Fitting a minibinder to an acylphosphatase

Oily and aromatic side chains lie among charged and polar ones at this site on an acylphosphatase from Chalcidoidea. A binder has to cover nonpolar surface without leaving polar groups stranded, deprived of both water and partners. All structures and binding effects here are computed from a model's predictions, not measured.

Target: MASDDPLAHEPLVSVEFEVYGKVQGCSFTKYVRELCQRLGIVGWVKNSKTGTIVGKMQGPQALIDQMAQWLSTVGSPESEIHHCEFKDLCTVTKPGYKGFAVRF

Starting binder, 80 residues: QRRYENMTPESVMRELRRQRSSMSPGERRAASFLDRALSAMKGMAKPEQIYRFLEGLAKKSLDPAARSVARRILEAFERQ

Predicted structure:
């Protein structure tokens, strides 16, 4: 008899994000990377030239939903999140990245 | 005392544990994901942030089990 429940059989989704507010200079990208790595989300994040945090994340829908709420409501310590935008939400057949990295 | 004033990552994780025996398998899986995210927020997230995080999941998650788990937690803290 098959012994295990399916691990995670959720659509793989891809979404780009941009976080507005007092979000640079407070290690935001480090916290994003660490949380995404703990959740198993792949992609990248960086500080934009306009003072926002931008990135792209891919993973199971439920984990992407959790990360989206974290970006919108929690963020790094000392951050002040005013607004978070999400765009280009789509389903993907396989991850486009091998892990989650901070870009510069 | 405000309803969410005691909503720390630790207290929410305890409530997830308390309710686990009454959860469906899908809810238990969603609770495990949430526990992992909450653990990463220890010592950094304010109660209002945890409340808004859970409220967002309850309203916006596309996973019905994740919505249900978030609602269970929010309701438990409202009964205090």
């Amino acid at each position: 008899m098959a012994s295990d429940d399916p691990l995670a059989h959720e659509p793989l989704v891809s979404v780009e994000f941009e976080v507005y507010g007092k979000v640079q200079g407070c290690s935001f990208t480090k916290y994003v990377r660490e949380l995404c790595q703990r959740l198993g989300i792949v992609g990248w994040v960086k500080n934009s030239k306009t003072g926002t945090i931008v990135g792209k994340m891919q993973g199971p829908q439920a984990l992407i939903d959790q990360m989206a709420q974290w970006l919108s409501t929690v963020g790094s310590p000392e951050s002040e999140i005013h607004h978070c935008e999400f765009k280009d939400l789509c389903t993907v057949t396989k991850p486009g990245y091998k892990g989650f990295a901070v870009r510069f | 005392q405000r309803r969410y004033e005691n909503m720390t990552p630790e207290s929410v994780m305890r409530e997830l544990r308390r309710q686990r025996s009454s959860m469906s398998p899908g809810e238990r899986r969603a609770a495990s994901f949430l526990d992992r995210a909450l653990s990463a927020m220890k010592g950094m997230a304010k109660p209002e942030q945890i409340y808004r995080f859970l409220e967002g999941l309850a309203k916006k998650s596309l996973d019905p089990a994740a919505r249900s788990v978030a609602r269970r937690i929010l309701e438990a803290f409202e009964r205090q």

Mutations are always in the binder. Each variant is built on and compared with the reference, the best design so far.

Q: In the binder's second helix, Arg29 forms a salt bridge with target Glu10, and Arg36 rests on target Leu39. May I ask whether p.Arg29Tyr/p.Arg36Pro is bad news for binding?

A: Yes, the prediction is very bad news. The new residues touch the same partners, but the salt bridge is gone, and proline probably disrupts the helix.

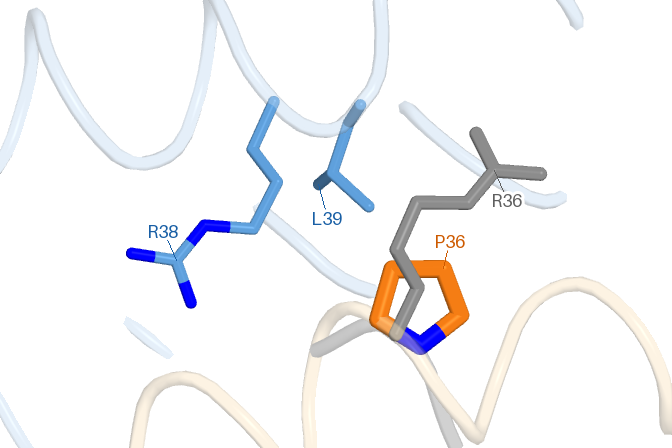
Close-up of p.Arg36Pro by target Arg38 and Leu39, with old side chains gray, new ones orange and target residues blue. These views use one predicted model apiece and draw its polar contacts as dashes; the text follows the consensus of the predictions, so the two can differ.

Q: Binder Phe33 lies against target Ala62 and Leu63, Ala37 grazes target Leu35, Leu39 and Gln66, and loop residue Ser61 hydrogen-bonds to target Asp65. For p.Phe33Val/p.Ala37Thr/p.Ser61Gln, keep or toss?

A: Keep; predicted binding improves, making this the reference. Val33 meets target Ala62 and Gln66, Thr37 hydrogen-bonds to that glutamine, and Gln61 makes little contact. The binder shifts, losing Arg29's salt bridge while Ala40 gains a backbone hydrogen bond to target Arg38. A smaller residue 33 may permit better seating, though no mutation is isolated.

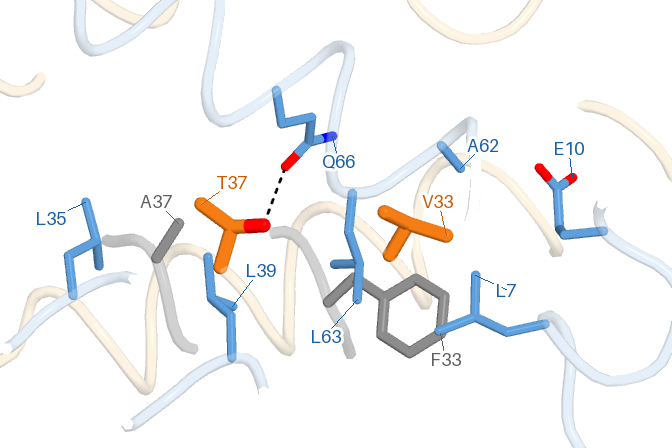
Mutations p.Phe33Val/p.Ala37Thr near target Leu39, Ala62, Leu63 and Gln66.

Q: Binder Thr37 bonds to target Gln66, while Phe53, in the third helix, covers target Gln66, Gln69, Trp70 and Val74. Would swapping the reference for p.Thr37Ser/p.Phe53Arg improve our hit?

A: No, a major predicted setback. The model cannot place this binder reliably. Putting a charge where a ring covered nonpolar surface is a plausible cause.

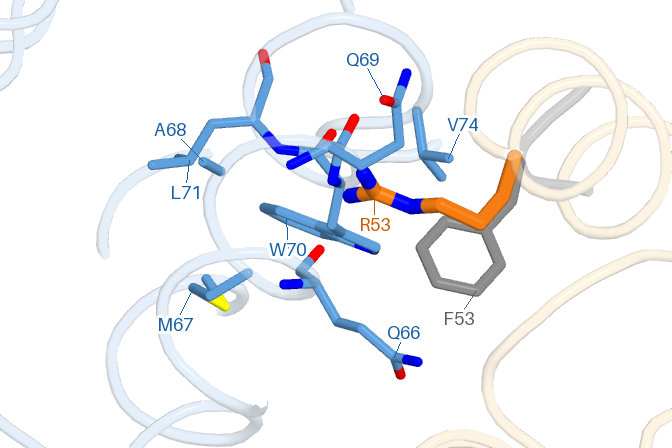
Mutation p.Phe53Arg, overlaid on the earlier pose, by target Gln66, Trp70 and Val74.

Q: Binder Val33 touches target Ala62 and Gln66; in the third helix, Gln49 touches target Val74, and Leu57 target Gln69. Does p.Val33Tyr/p.Gln49Phe/p.Leu57His leave binding better or worse?

A: Much worse, by prediction. Tyr33 hydrogen-bonds to target Glu10 and the Pro6 backbone, Phe49 adds target Pro77, and His57 keeps its predecessor's partner. These added contacts do not explain the decline.

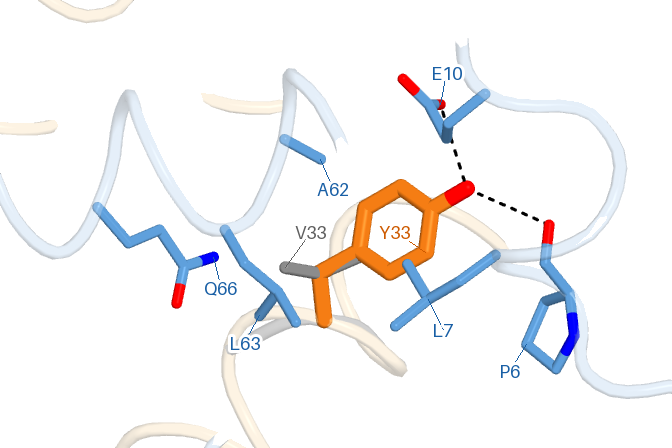
Mutation p.Val33Tyr among target Pro6, Leu7, Glu10 and Ala62.

Q: Binder Gly56, in the third helix, brushes target Gln69, and Gln61 skims target Asp65 and Gln69. Say we engineer in p.Gly56Thr/p.Gln61Thr. Gain, loss or no real change?

A: A predicted loss. Thr56 reaches target Thr73, but Thr61 holds no lasting contact and Val33 leaves target Gln66. A larger residue 56 may nudge the helices apart.

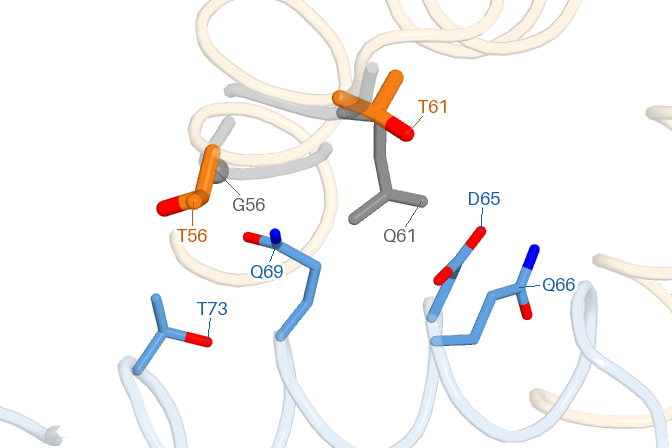
Mutations p.Gly56Thr/p.Gln61Thr near target Asp65, Gln69 and Thr73.

Q: Binder Ser32 sits on target Pro6, Val33 on target Ala62 and Gln66, and Gly56 near target Gln69. Is p.Ser32Val/p.Val33Trp/p.Gly56Asn bad news?

A: Yes, modelled binding falls sharply. Val32 stays on target Pro6, Trp33 spreads across target Pro6, Leu7, Glu10 and Ala62, and Asn56 hydrogen-bonds to target Gln69. Bulk at 33 or 56 may hinder seating, consistent with the earlier variants there.

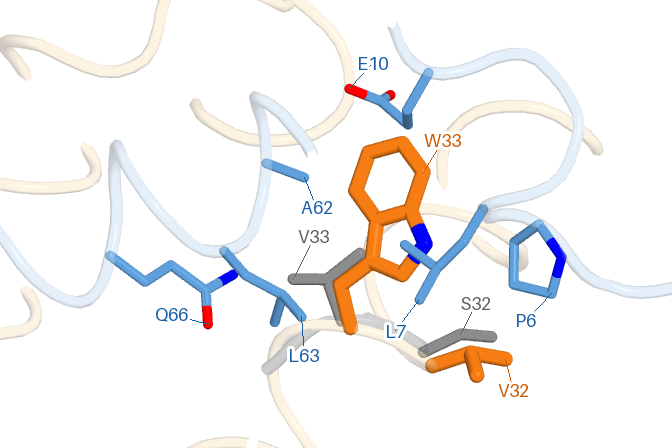
Mutations p.Ser32Val/p.Val33Trp beside target Pro6, Leu7, Glu10 and Ala62.

Q: Binder Leu34 just reaches target Gln66, to which Thr37 hydrogen-bonds. Keep or toss p.Leu34Ile/p.Thr37Phe?

A: Keep; binding is predicted to improve, and this becomes the reference. Ile34 remains peripheral, while Phe37 nestles among target Leu39, Gln66, Met67 and Trp70. Filling this largely oily hollow probably outweighs the lost hydrogen bond, although the two mutations are not tested separately.

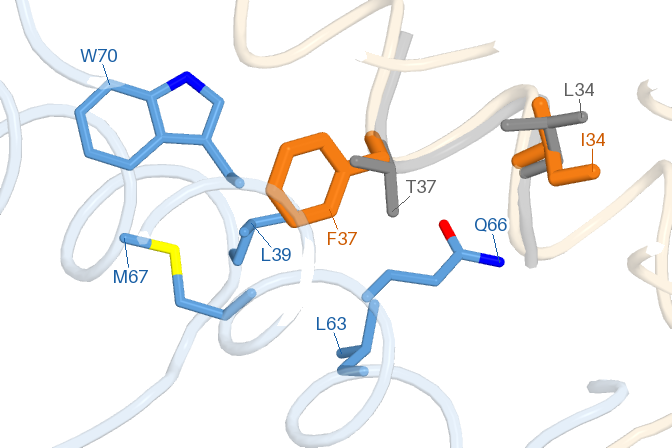
Mutations p.Leu34Ile/p.Thr37Phe by target Leu39, Gln66, Met67 and Trp70.

Q: In the binder's third helix, Arg52 hydrogen-bonds to the target's Thr73 backbone, and Phe53 contacts target Gln66 and Val74. Would p.Arg52Asn/p.Phe53Val improve on the reference?

A: No, a large computed setback. Asn52 hardly reaches the target, and Val53 retains only target Val74. Binder Gln61 also loses the hydrogen bonds it makes in the reference, to target Gln69 and the Asp65 backbone. Valine may be too small to replace the ring.

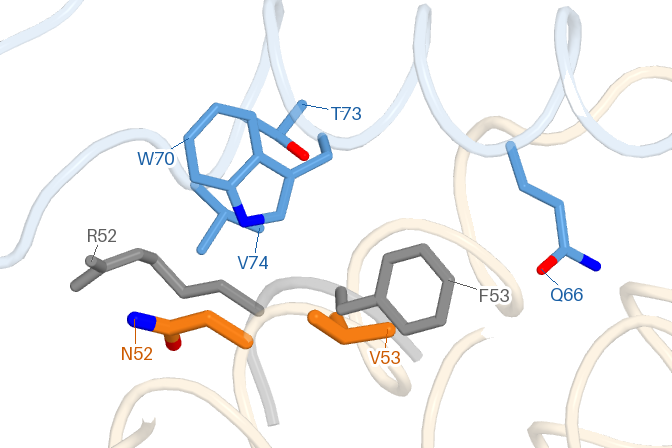
Mutations p.Arg52Asn/p.Phe53Val near target Gln66, Trp70, Thr73 and Val74.

Q: Binder loop residue Lys46 grazes target Pro77, and Arg52 bonds to the target's Thr73 backbone. Tell me whether p.Lys46Met/p.Arg52Met binds better or worse.

A: Neither; predicted binding looks about equal, so the reference stays. Met46 has no stable partner, and Met52 leans on target Val74. Nonpolar contact may compensate for the hydrogen bond. Binder Arg36 also trades its salt bridge with target Asp5 for a bond to the target's Leu39 backbone.

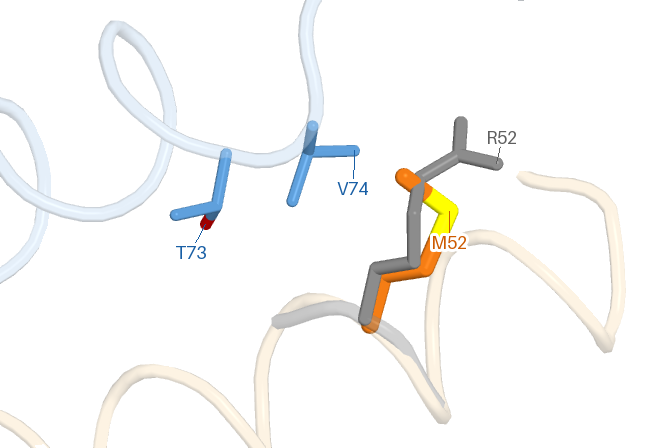
Mutation p.Arg52Met beside target Thr73 and Val74.

Q: Binder Phe37 fills the hollow beside target Trp70, and Lys46 skims target Pro77. Suppose we introduce p.Phe37Met/p.Lys46Leu. Gain, loss or no real change?

A: No real change is predicted, and the reference stands. Met37 keeps target Leu39 and Gln66 but not Met67 or Trp70, while Leu46 remains marginal. A long, flexible, oily side chain seems an adequate substitute.

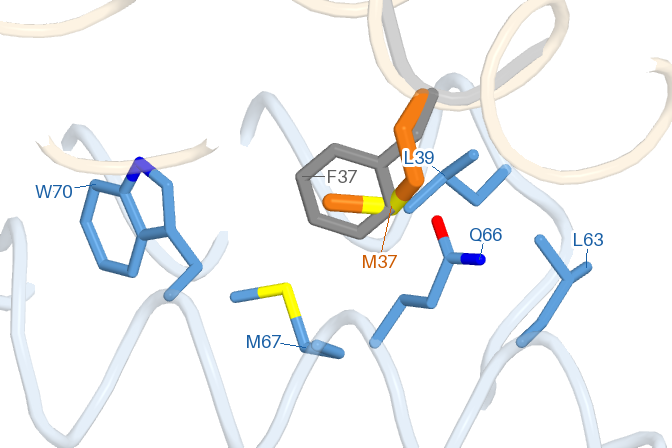
Mutation p.Phe37Met among target Leu39, Gln66, Met67 and Trp70.

Q: Binder Arg36 pairs with target Asp5 and touches target Leu7. Ala40 sits against target Arg38 and Leu39, and both it and loop residue Lys42 make backbone hydrogen bonds to that arginine. Is p.Arg36Glu/p.Ala40Leu/p.Lys42Leu bad news?

A: Yes, very bad in the model. The binder moves: Glu36 pairs with target Arg38, Leu40 meets target Glu34, Leu35 and Arg38, and Leu42 disengages. Both backbone bonds vanish, perhaps because leucine at 40 prevents close approach.

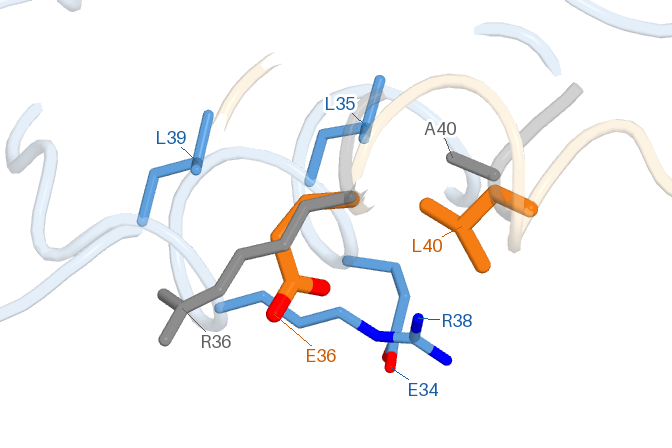
Mutations p.Arg36Glu/p.Ala40Leu by target Glu34, Leu35, Arg38 and Leu39, with the old binder overlaid on the new pose.

Q: Binder Gln49 lies on target Val74 and Pro77 and hydrogen-bonds to the target's Gly75 backbone; Arg52 bonds to target Thr73. Keep or toss p.Gln49Ser/p.Arg52Glu?

A: Toss; predicted binding worsens. Both replacements only brush the target, and both bonds disappear. Serine is probably too short, and glutamate cannot donate a hydrogen bond to a backbone carbonyl.

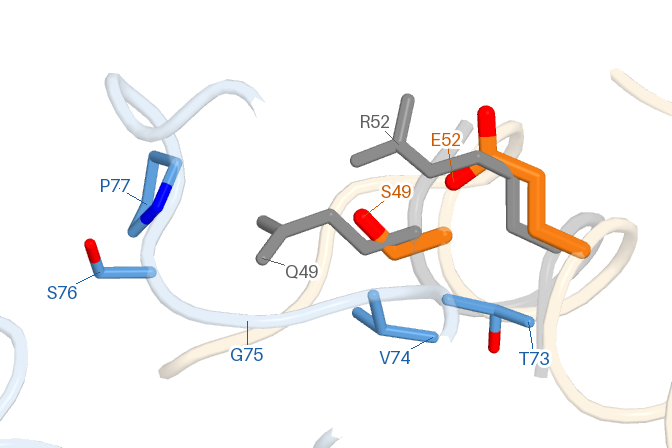
Mutations p.Gln49Ser/p.Arg52Glu along target Thr73 to Pro77.

Q: Binder Arg36 pairs with target Asp5, Ala40 adjoins target Arg38 and Leu39, and Gln49 bonds to target Gly75. Would switching to p.Arg36Asn/p.Ala40Arg/p.Gln49Asn improve our hit?

A: No, a predicted setback. Asn36 loses the salt bridge, and Asn49 touches only target Val74. Arg40 preserves alanine's contacts, but binder Lys42 loses its bond to target Arg38. The asparagines may simply lack reach.

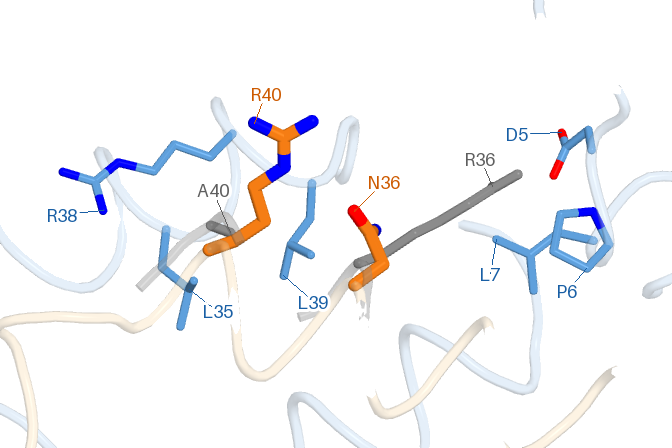
Mutations p.Arg36Asn/p.Ala40Arg near target Asp5, Leu7, Arg38 and Leu39.

Q: Binder Ser39, in the second helix, brushes target Arg38, while Gln49 contacts target Val74, Gly75 and Pro77. Does p.Ser39Gln/p.Gln49Leu leave binding better or worse?

A: Far worse, as modelled. Gln39 finds no steady partner. Leu49 covers target Val74 and Pro77 but cannot bond to Gly75, and binder Phe37 loses target Trp70. Nonpolar contact alone appears insufficient at 49.

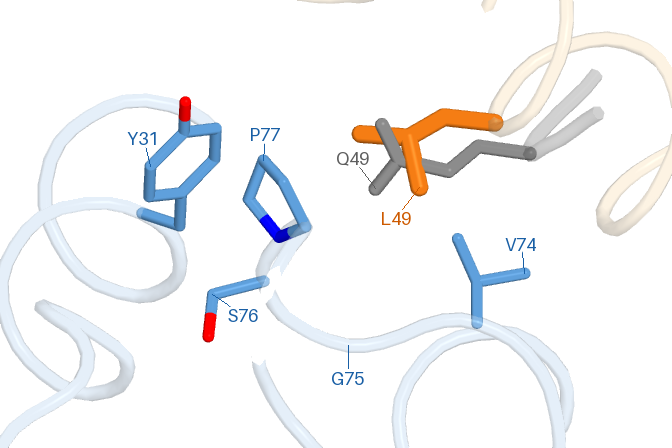
Mutation p.Gln49Leu by target Val74, Gly75 and Pro77.

Q: Binder Phe37 occupies the hollow, and loop residue Met44 lies across target Tyr31, Glu34 and Leu35. Say we make p.Phe37Val/p.Met44Gln. Gain, loss or no real change?

A: A heavy predicted loss. Val37 touches target Leu39 and Gln66, and Gln44 keeps only target Tyr31. Since methionine at 37 manages with those same partners, valine's short, branched shape or the new polarity at 44 may be responsible.

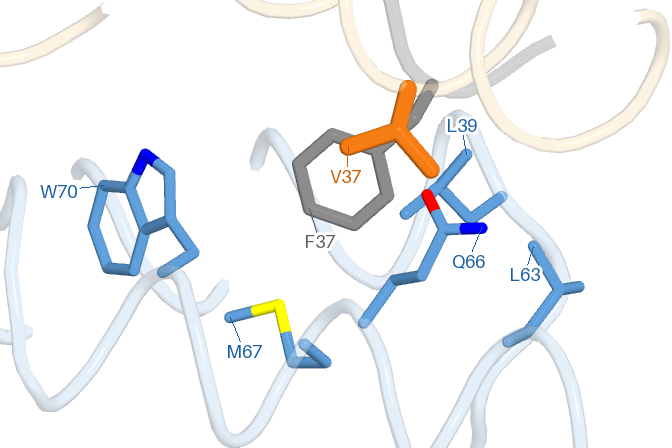
Mutation p.Phe37Val among target Leu39, Gln66, Met67 and Trp70.

Q: Binder Phe37 contacts target Leu39, Gln66, Met67 and Trp70, and Phe53 contacts target Gln66 and Val74. Is p.Phe37Pro/p.Phe53Tyr bad news?

A: Yes, computed binding drops steeply. Tyr53 hydrogen-bonds to target Gln66 and touches Gln69, Trp70 and Val74, while Pro37 loses target Met67 and Trp70. Proline likely distorts the helix, so tyrosine's own effect is unclear.

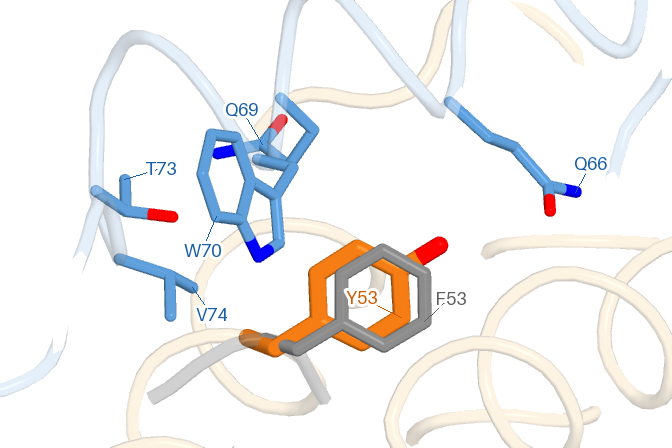
Mutation p.Phe53Tyr beside target Gln66, Gln69, Trp70 and Val74.

Q: Binder Phe37 sits against target Trp70 and its neighbours, and Gln49 bonds to target Gly75. Keep or toss p.Phe37Ile/p.Gln49Glu?

A: Toss; predicted binding is far worse. The binder shifts, and neither new residue maintains contact. Isoleucine may fit the hollow poorly, and glutamate lacks glutamine's hydrogen-bond donor.

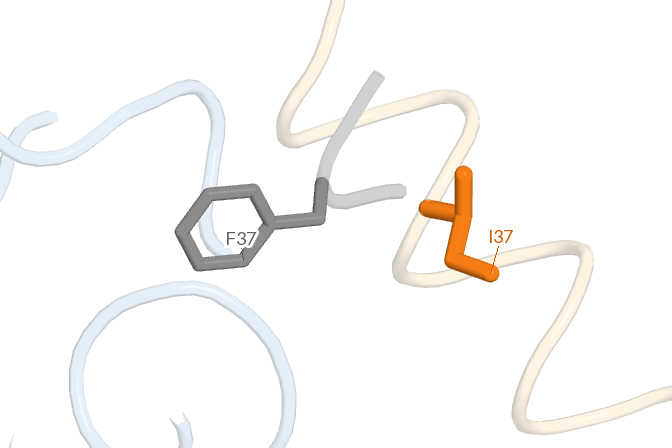
Mutation p.Phe37Ile, with the old binder overlaid on the new pose and no target residue close enough to draw.

The best design overall carries p.Phe33Val/p.Leu34Ile/p.Thr37Phe/p.Ser61Gln, where the threonine is itself a replacement for the starting Ala37. It is predicted to bind far better than the start, with a confidently modelled interface.

Final binder: QRRYENMTPESVMRELRRQRSSMSPGERRAASVIDRFLSAMKGMAKPEQIYRFLEGLAKKQLDPAARSVARRILEAFERQ

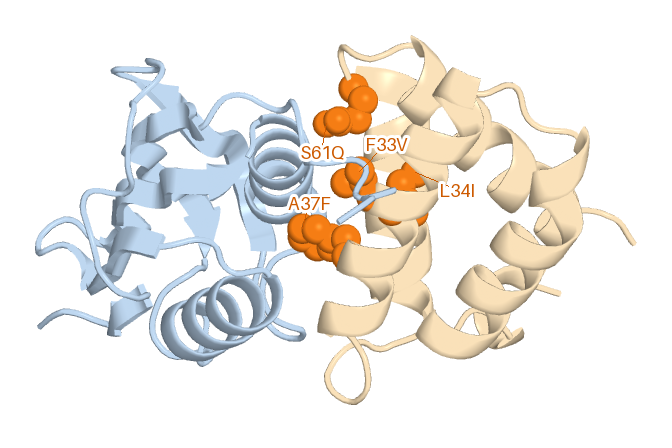
The final complex, with the target pale blue, the binder pale orange and side chains differing from the start as orange spheres.

The predictions favor a sizeable nonpolar side chain at binder position 37, phenylalanine or methionine, facing the target's hollow around Leu39 and Trp70. They favor Phe53 against target Val74 and Met44 over target Tyr31 and Leu35, with small residues at 33, 40 and 56. On the polar side, they favor Gln49 reaching the target's Gly75 backbone, Arg36 near target Asp5, and Gln61 by target Asp65 and Gln69. Position 52 accepts arginine or methionine, and 46 appears tolerant.

The predictions argue against proline in the second helix, large rings at 33, valine or isoleucine in place of Phe37, and replacing Gln49 or Phe53. Because every variant combines mutations, these preferences remain inferences about individual positions.